Target, a ChsH2 C-terminal OB-fold domain-containing protein from Leptospiraceae (possibly one domain of it): MNTSGELGRTIPAVKCKDCGTPHPKGIAACPACGSMNLEDYEARGTGAIYTYSVNTFVPMGKHKARAPYCMAVVETDDKMRITAIVEMPDANTAKIGDKVQFKAYEDKLTPIFERV

Starting design, a 75-residue minibinder: AKRILIFLLRKNLKLLKQQKKDFIKLIKIYKRTSDDDPDRYYKDKKLDFDIYQDRIDSLIYMIITTFIHIIFLLA

In silico complex, binder last:
Amino acid sequence: MNTSGELGRTIPAVKCKDCGTPHPKGIAACPACGSMNLEDYEARGTGAIYTYSVNTFVPMGKHKARAPYCMAVVETDDKMRITAIVEMPDANTAKIGDKVQFKAYEDKLTPIFERV
Amino acid sequence: AKRILIFLLRKNLKLLKQQKKDFIKLIKIYKRTSDDDPDRYYKDKKLDFDIYQDRIDSLIYMIITTFIHIIFLLA
């Protein structure tokens, strides 16, 4: 459903003007085709878990306090793949294909999604 | 449970391989273009490397975690 609430959770991204492939922000060149012709793009914030792991033992790092948590590659509905944390009540229930919605960037680096 | 973890491991390894190839391509592009505008490309290169390295490190962690879970099930 395309509501203002769902549209307000788009993902800041870039799109290659030469091949059309969307990418998460933070790159200056398209890894798919090699072009530097990138435009700002608001990617769809809805998608599904493409692959994941449940990170249960995290002895160090910026996400230590989150364990156990789901780290995933999310494929958005417009086919952008983005590595993110997916919040859910129990990370051990994560499955490929779980529907997710973009929540926010944390610390400007870590995309956070939530399972819907 | 074991079959799902093996499937995840294979999928995560395939993604890591692709992301490492993309990272090498980006390094080559930035090296080639840094002579055109070194001040701009130097700043952009540092941020892009940090973000892309973080994505690669996350996939490595996902692979290690999945592998440990598989070993734990074999015990």

The site combined target strands, including Y50 to N55 and M71 to V73, with loops around G26 to M36, K62 and I96. The binder met it with two helices, the first running through F7 to T33 and the second through Y41 to H69. All structures and binding outcomes here came from computational prediction, and none was measured. Changes always refer to binder residues, and each variant was compared with the working design, the best so far.

The first variant was D54E+I68Y, both in helix 2. D54 had formed a salt bridge with target K62, while I68 had no steady contact. It was a far poorer predicted binder and was dropped. It could not be placed reliably on the target, so contacts offered no explanation.

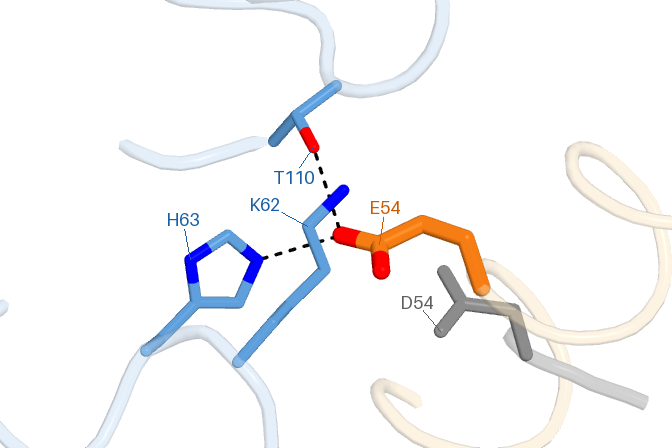
D54E beside target K62, H63 and T110, with the old side chain gray, the new one orange and target residues blue. Throughout, dashed lines are the polar contacts of just the one model drawn; the discussion ignores those that don't recur across predictions.

In L26Y+L47Y+T65N, L26 had rested on target A29 and P31, L47 had no lasting contact, and T65 had hydrogen-bonded to target N55. This was a better predicted binder and became the working design. Y47 hydrogen-bonded to the backbone of target K108, and N65 to that of target T56 and F57, while Y26 made no steady contact. Polar groups reaching exposed loop backbone probably helped, though no change was tested alone.

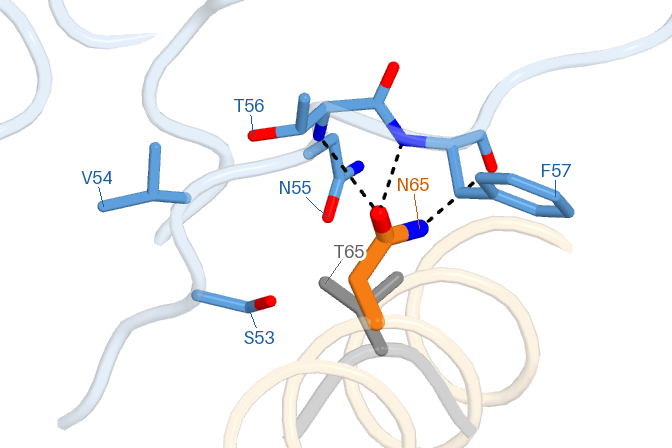
T65N with target S53 to F57.

I51L+D54E altered I51, which lay against target G26 and L109, and D54, the partner of target K62. The result was a better predicted binder, and both changes were kept. L51 touched target K25 and L109. E54 retained the salt bridge and added target L109 and a hydrogen bond to target T110, plausibly through its extra reach. Binder Y26 also settled against target I27. D54E's earlier setback may therefore have come from I68Y or from the different background.

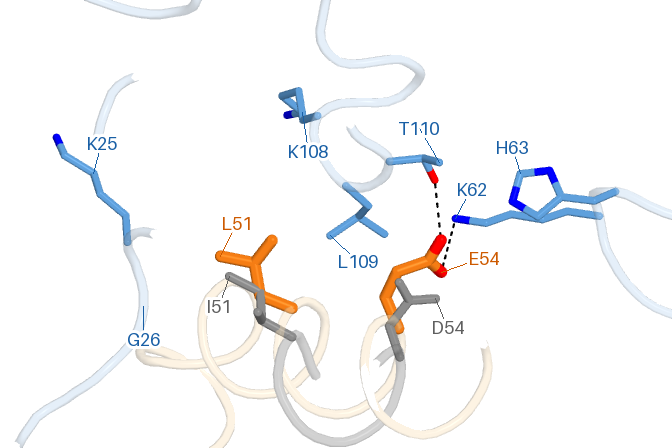
D54E and I51L near target K25, K62, L109 and T110.

Y26Q+L51D replaced Y26, by then against target I27 and A28, and L51, against target K25 and L109. The variant was a much poorer predicted binder, with no dependable placement, and was set aside. Putting a carboxylate beside a target leucine and removing a ring from a nonpolar loop could both have been costly.

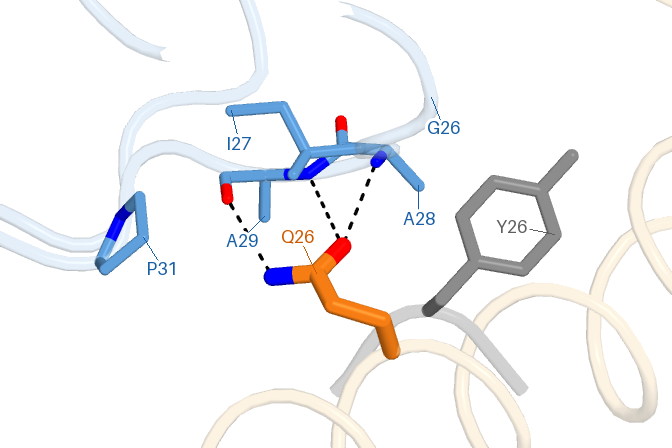
Y26Q by target G26 to A29 and P31.

D22S+D44K changed D22 in helix 1, which touched target P31, and D44 in helix 2, which had no regular partner. A better predicted binder resulted and took over as the working design. S22 only grazed target I27 and P31, and K44 made no steady contact. Elsewhere, binder Y47 gained a hydrogen bond to target K25, and binder E54 one to target H63. Any benefit seemed indirect, perhaps from removing an acid near a nonpolar loop.

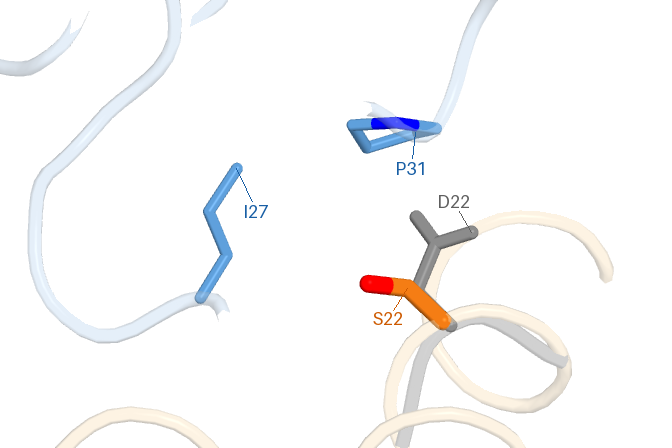
D22S near target I27 and P31.

Next came D48Y+L51I, where D48 had touched target G26 and L51 had touched target K25 and L109. It was a far poorer predicted binder and was not kept. Y48 spread across target G26 to A28, but I51 reached only target G26, and binder Y47 lost its hydrogen bonds to target K25 and K108. The added bulk or the altered branching may have unseated this part of helix 2.

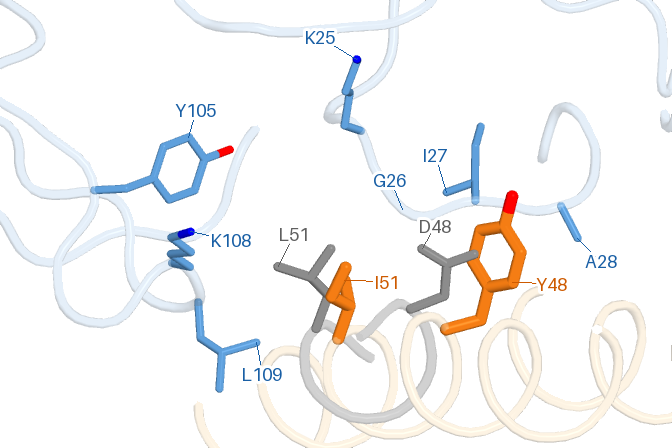
L51I and D48Y among target K25 to A28, K108 and L109.

Y47Q+E54H+R55D involved three polar anchors. Y47 had engaged target K25, K108 and L109; E54 had engaged target K62, H63, L109 and T110; and R55 had bonded to the backbone of target K25. This made a much poorer predicted binder, and the working design stood. Q47 had no steady contact, H54 kept only target L109 and T110, and D55 just brushed target T83. Losing the salt bridge and several hydrogen bonds together was the likely cause.

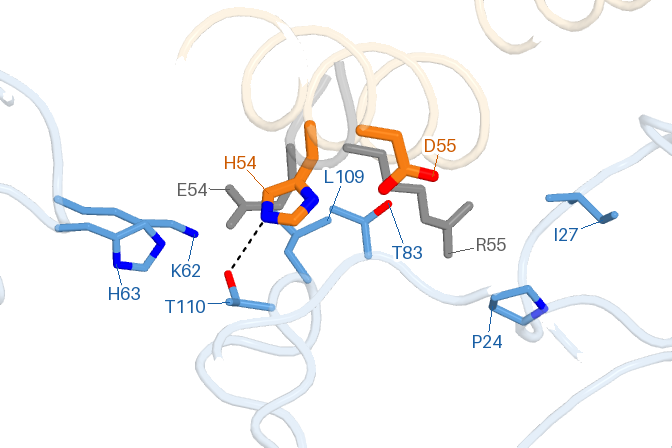
E54H and R55D with target K62, H63, T83, L109 and T110.

Y47D+M62E paired a change at that same tyrosine with one at M62, which lay on target T51, Y52, S53, M71 and A72. The variant, a far poorer predicted binder, was discarded. No trustworthy complex emerged. Burying a charge where methionine had covered the strands was probably unfavorable, although the tyrosine was lost too.

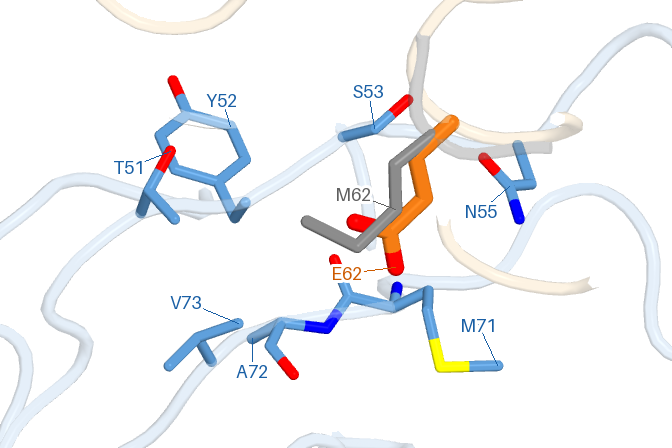
M62E laid onto the earlier design's pose, with target T51 to S53, M71 and A72.

In N12Q+D48T+N65I, N12 had hydrogen-bonded to target T51, D48 had touched target G26, and N65 had bonded to the backbone of target T56 and F57. It proved a much poorer predicted binder and was dropped. Q12 kept its bond and added one to the backbone of target Y52, T48 made only glancing contact, and I65 lay against target S53. Isoleucine's side chain cannot hydrogen-bond, making position 65 a likely contributor.

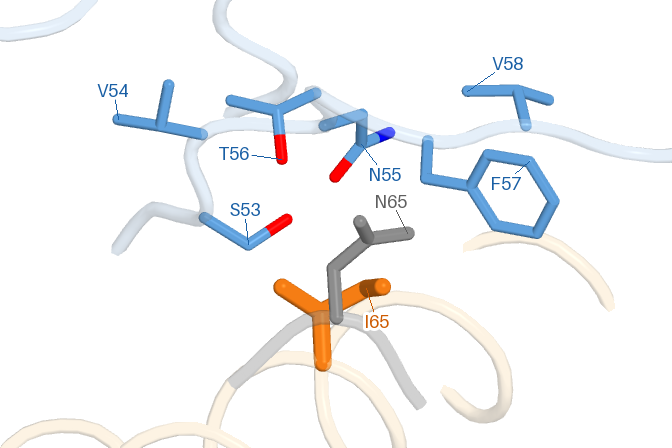
N65I with target S53 to V58.

D57Y+Y61D exchanged residue types between D57, which had no steady contact, and Y61, which touched target V58 and bonded to the backbone of target M60. The swap gave a far poorer predicted binder and was rejected. Y57 reached target M60, and D61 held the old contacts while adding a bond to the backbone of target G61. These gains did not explain the outcome, but contacts lost at binder Y47, Y52 and E54 suggested that helix 2 had shifted.

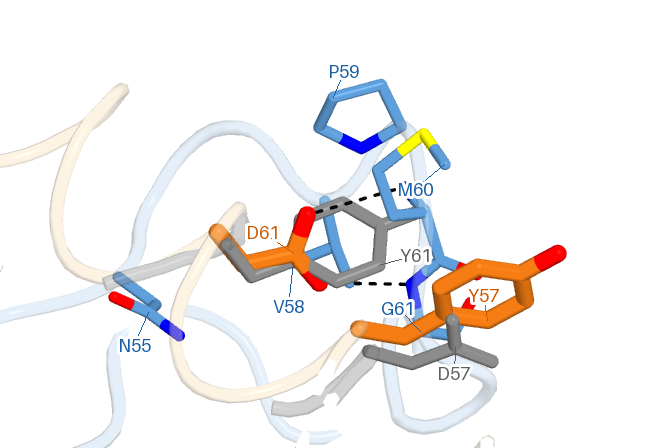
Y61D and D57Y along target V58 to G61.

L8E+I29F changed two helix 1 residues: L8, against target T51, Y52 and I96, and I29, against target A28 and M36. This was a much poorer predicted binder, with an uncertain pose, and was not carried forward. Glutamate seemed ill suited to the largely nonpolar patch, though the larger ring at 29 could also have interfered.

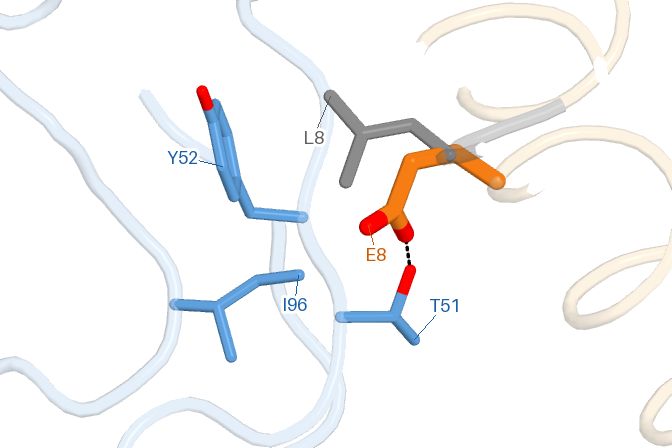
L8E facing target T51, Y52 and I96.

L8F+Y52W+E54Q altered the same leucine, along with binder Y52, which touched target I27, and E54, salt-bridged to target K62. A far poorer predicted binder resulted, so the working design stayed. Without a reliable pose, crowding by the larger rings could not be distinguished from loss of the charge.

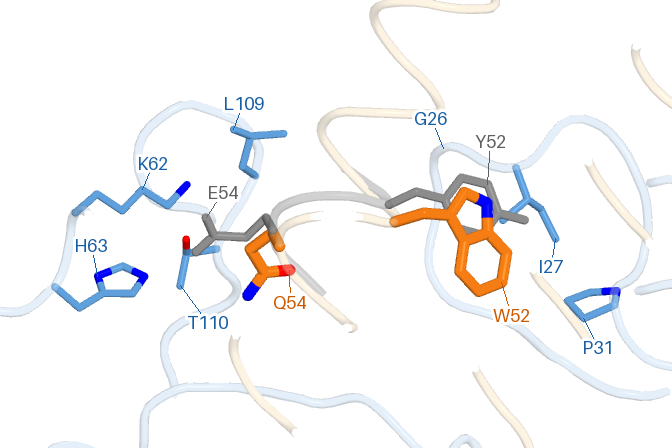
E54Q and Y52W near target I27, K62, H63 and T110.

I29L+E54D+M62Q touched three regions: I29 at target A28 and M36, E54 at target K62, H63 and T110, and M62 on the strands. It was a much poorer predicted binder that could not be positioned with confidence, and was dropped. The shorter acid probably reached fewer partners, and glutamine may have been too polar for methionine's place.

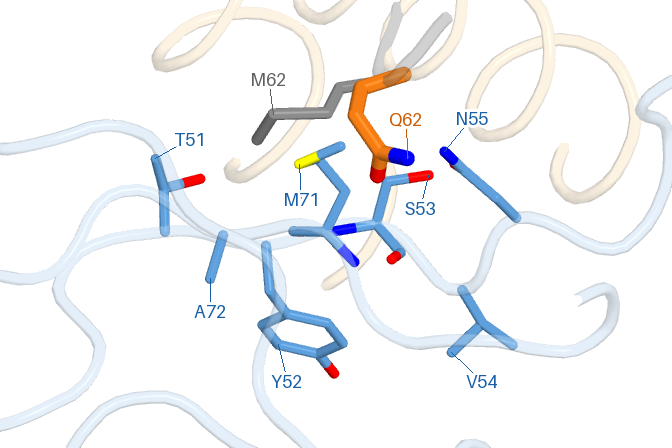
M62Q laid onto the earlier design's pose, with target T51 to N55, M71 and A72.

Y26T+L51I replaced the tyrosine on target I27 and A28 and the leucine on target K25 and L109. The pair made a far poorer predicted binder and was not adopted. T26 kept both contacts and bonded to the backbone of target A28, while I51 retained only target L109. Both variants that restored isoleucine had lost ground, suggesting leucine fitted better, though neither isolated it.

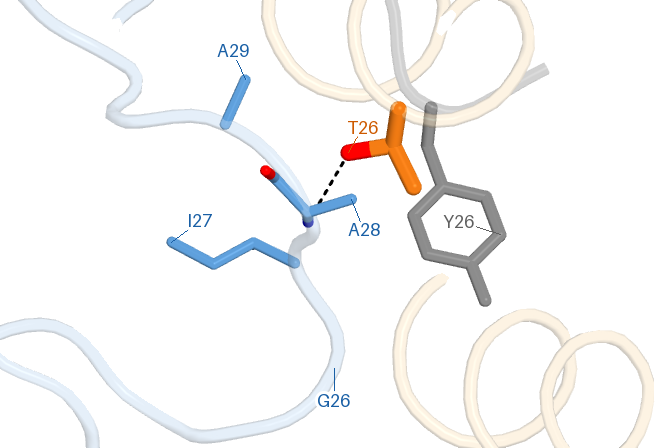
Y26T with target G26 to A29.

In Y26V+D48S+T66Y, Y26 had covered target I27 and A28, D48 had met target G26, and T66 had only skimmed target Y52 and S53. This variant was a much poorer predicted binder and was set aside. V26 moved to target P31, S48 bonded to the backbone of target G26, and Y66 to that of target Y52. Helix 1 contacts rearranged and binder Y47 lost its bond to target K25, so the new bonds may have come at the expense of overall fit.

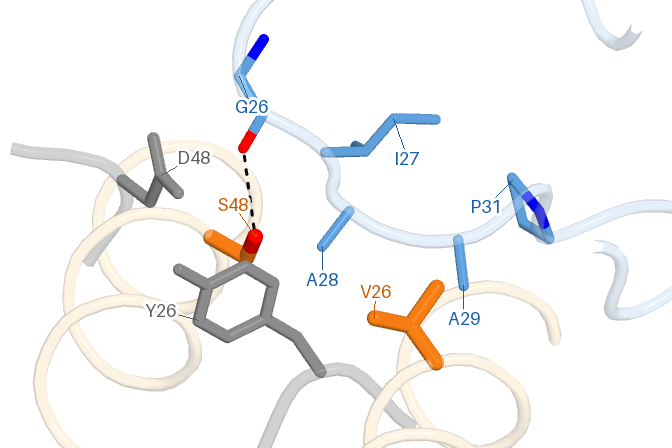
Y26V and D48S by target G26 to A29 and P31.

I29F+D57Y put rings in place of I29, which touched target A28 and M36, and D57, which had no steady partner. It was a far poorer predicted binder and was discarded. F29 kept only target M36, Y57 found no lasting contact, and binder Y47 and Y52 lost contacts. Phenylalanine may have been too large to sit close to the loop.

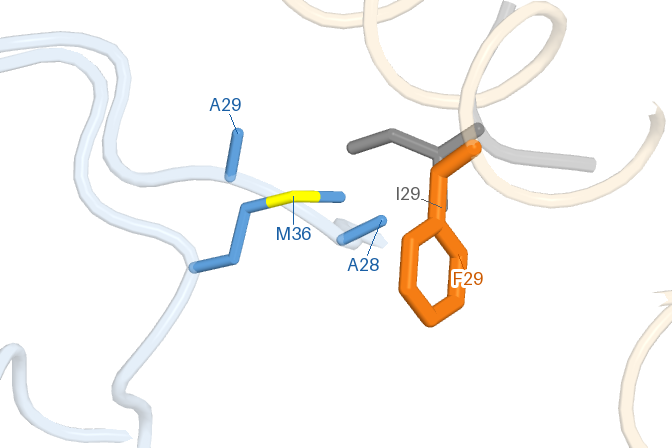
I29F with target A28, A29 and M36.

D37M+Y61D combined a change at D37, a binder loop residue without steady target contact, with one at Y61, which engaged target V58 and M60. The outcome was a much poorer predicted binder, and neither change was kept. M37 remained without a partner, and D61 touched only target V58. Since both Y61D variants fared badly despite different hydrogen bonding, the aromatic ring itself probably mattered.

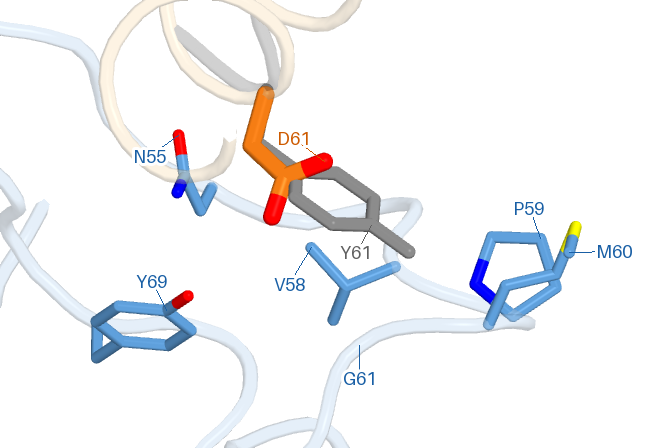
Y61D near target V58 to G61.

L8E+D57Y changed L8, on target T51, Y52 and I96, and D57, which lacked steady contact. It was a far poorer predicted binder and was dropped. As with the other L8E variant, no reliable pose was found, pointing to a charge on that patch as a problem, though D57Y had also appeared only in poorer variants.

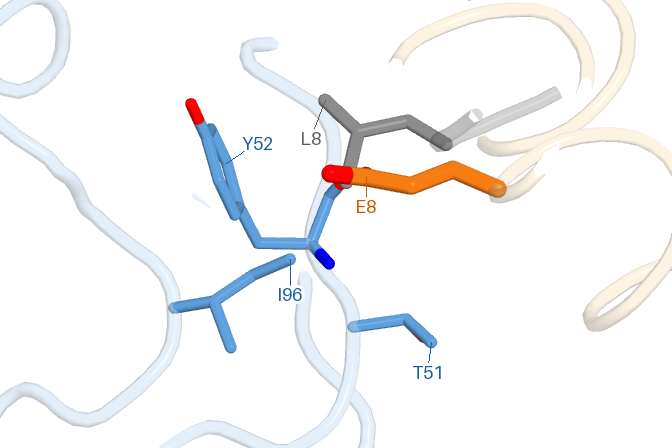
L8E against target T51, Y52 and I96.

The best design overall carried D22S+L26Y+D44K+L47Y+I51L+D54E+T65N. It was a far better predicted binder than the start, with a confidently modelled interface.

Final design: AKRILIFLLRKNLKLLKQQKKSFIKYIKIYKRTSDDDPDRYYKKKKYDFDLYQERIDSLIYMIINTFIHIIFLLA

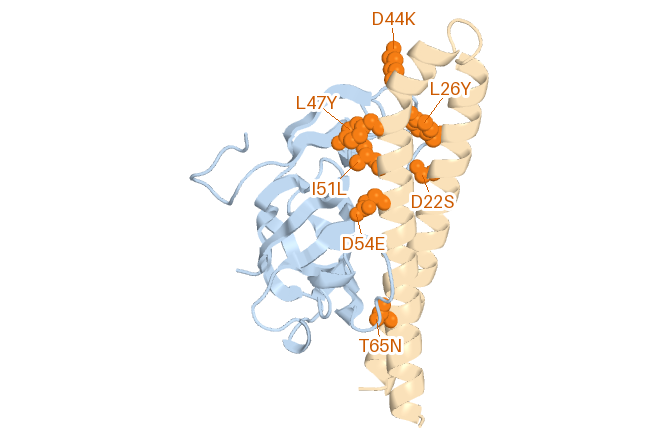
The whole final complex, with the target pale blue, the binder pale orange and side chains that differ from the start as orange spheres.

The predictions favored nonpolar side chains over the target's strands and nearby I96: binder F7, L8, L15 and especially the flexible M62, with binder K11 and N12 hydrogen-bonding to target Y50 and T51. At the loop around target I27 to M36, they favored tyrosine at binder 26 and 52 and isoleucine at 29. Between target K25 and L109, they favored leucine at binder 51 and a tyrosine at 47 that could both pack and hydrogen-bond. Glutamate at binder 54 had the charge and reach for target K62, H63 and T110. Along target N55 to M60, the preferred residues were tyrosine at binder 61 and a backbone-bonding asparagine at 65.

The predictions argued against acids at binder 8, 51, 61 and 62, extra bulk at 8, 29 and 48, and shortening or neutralizing E54. Additional local contacts did not rescue variants that loosened existing anchors. Because every variant combined changes, these preferences for single positions remained inferences.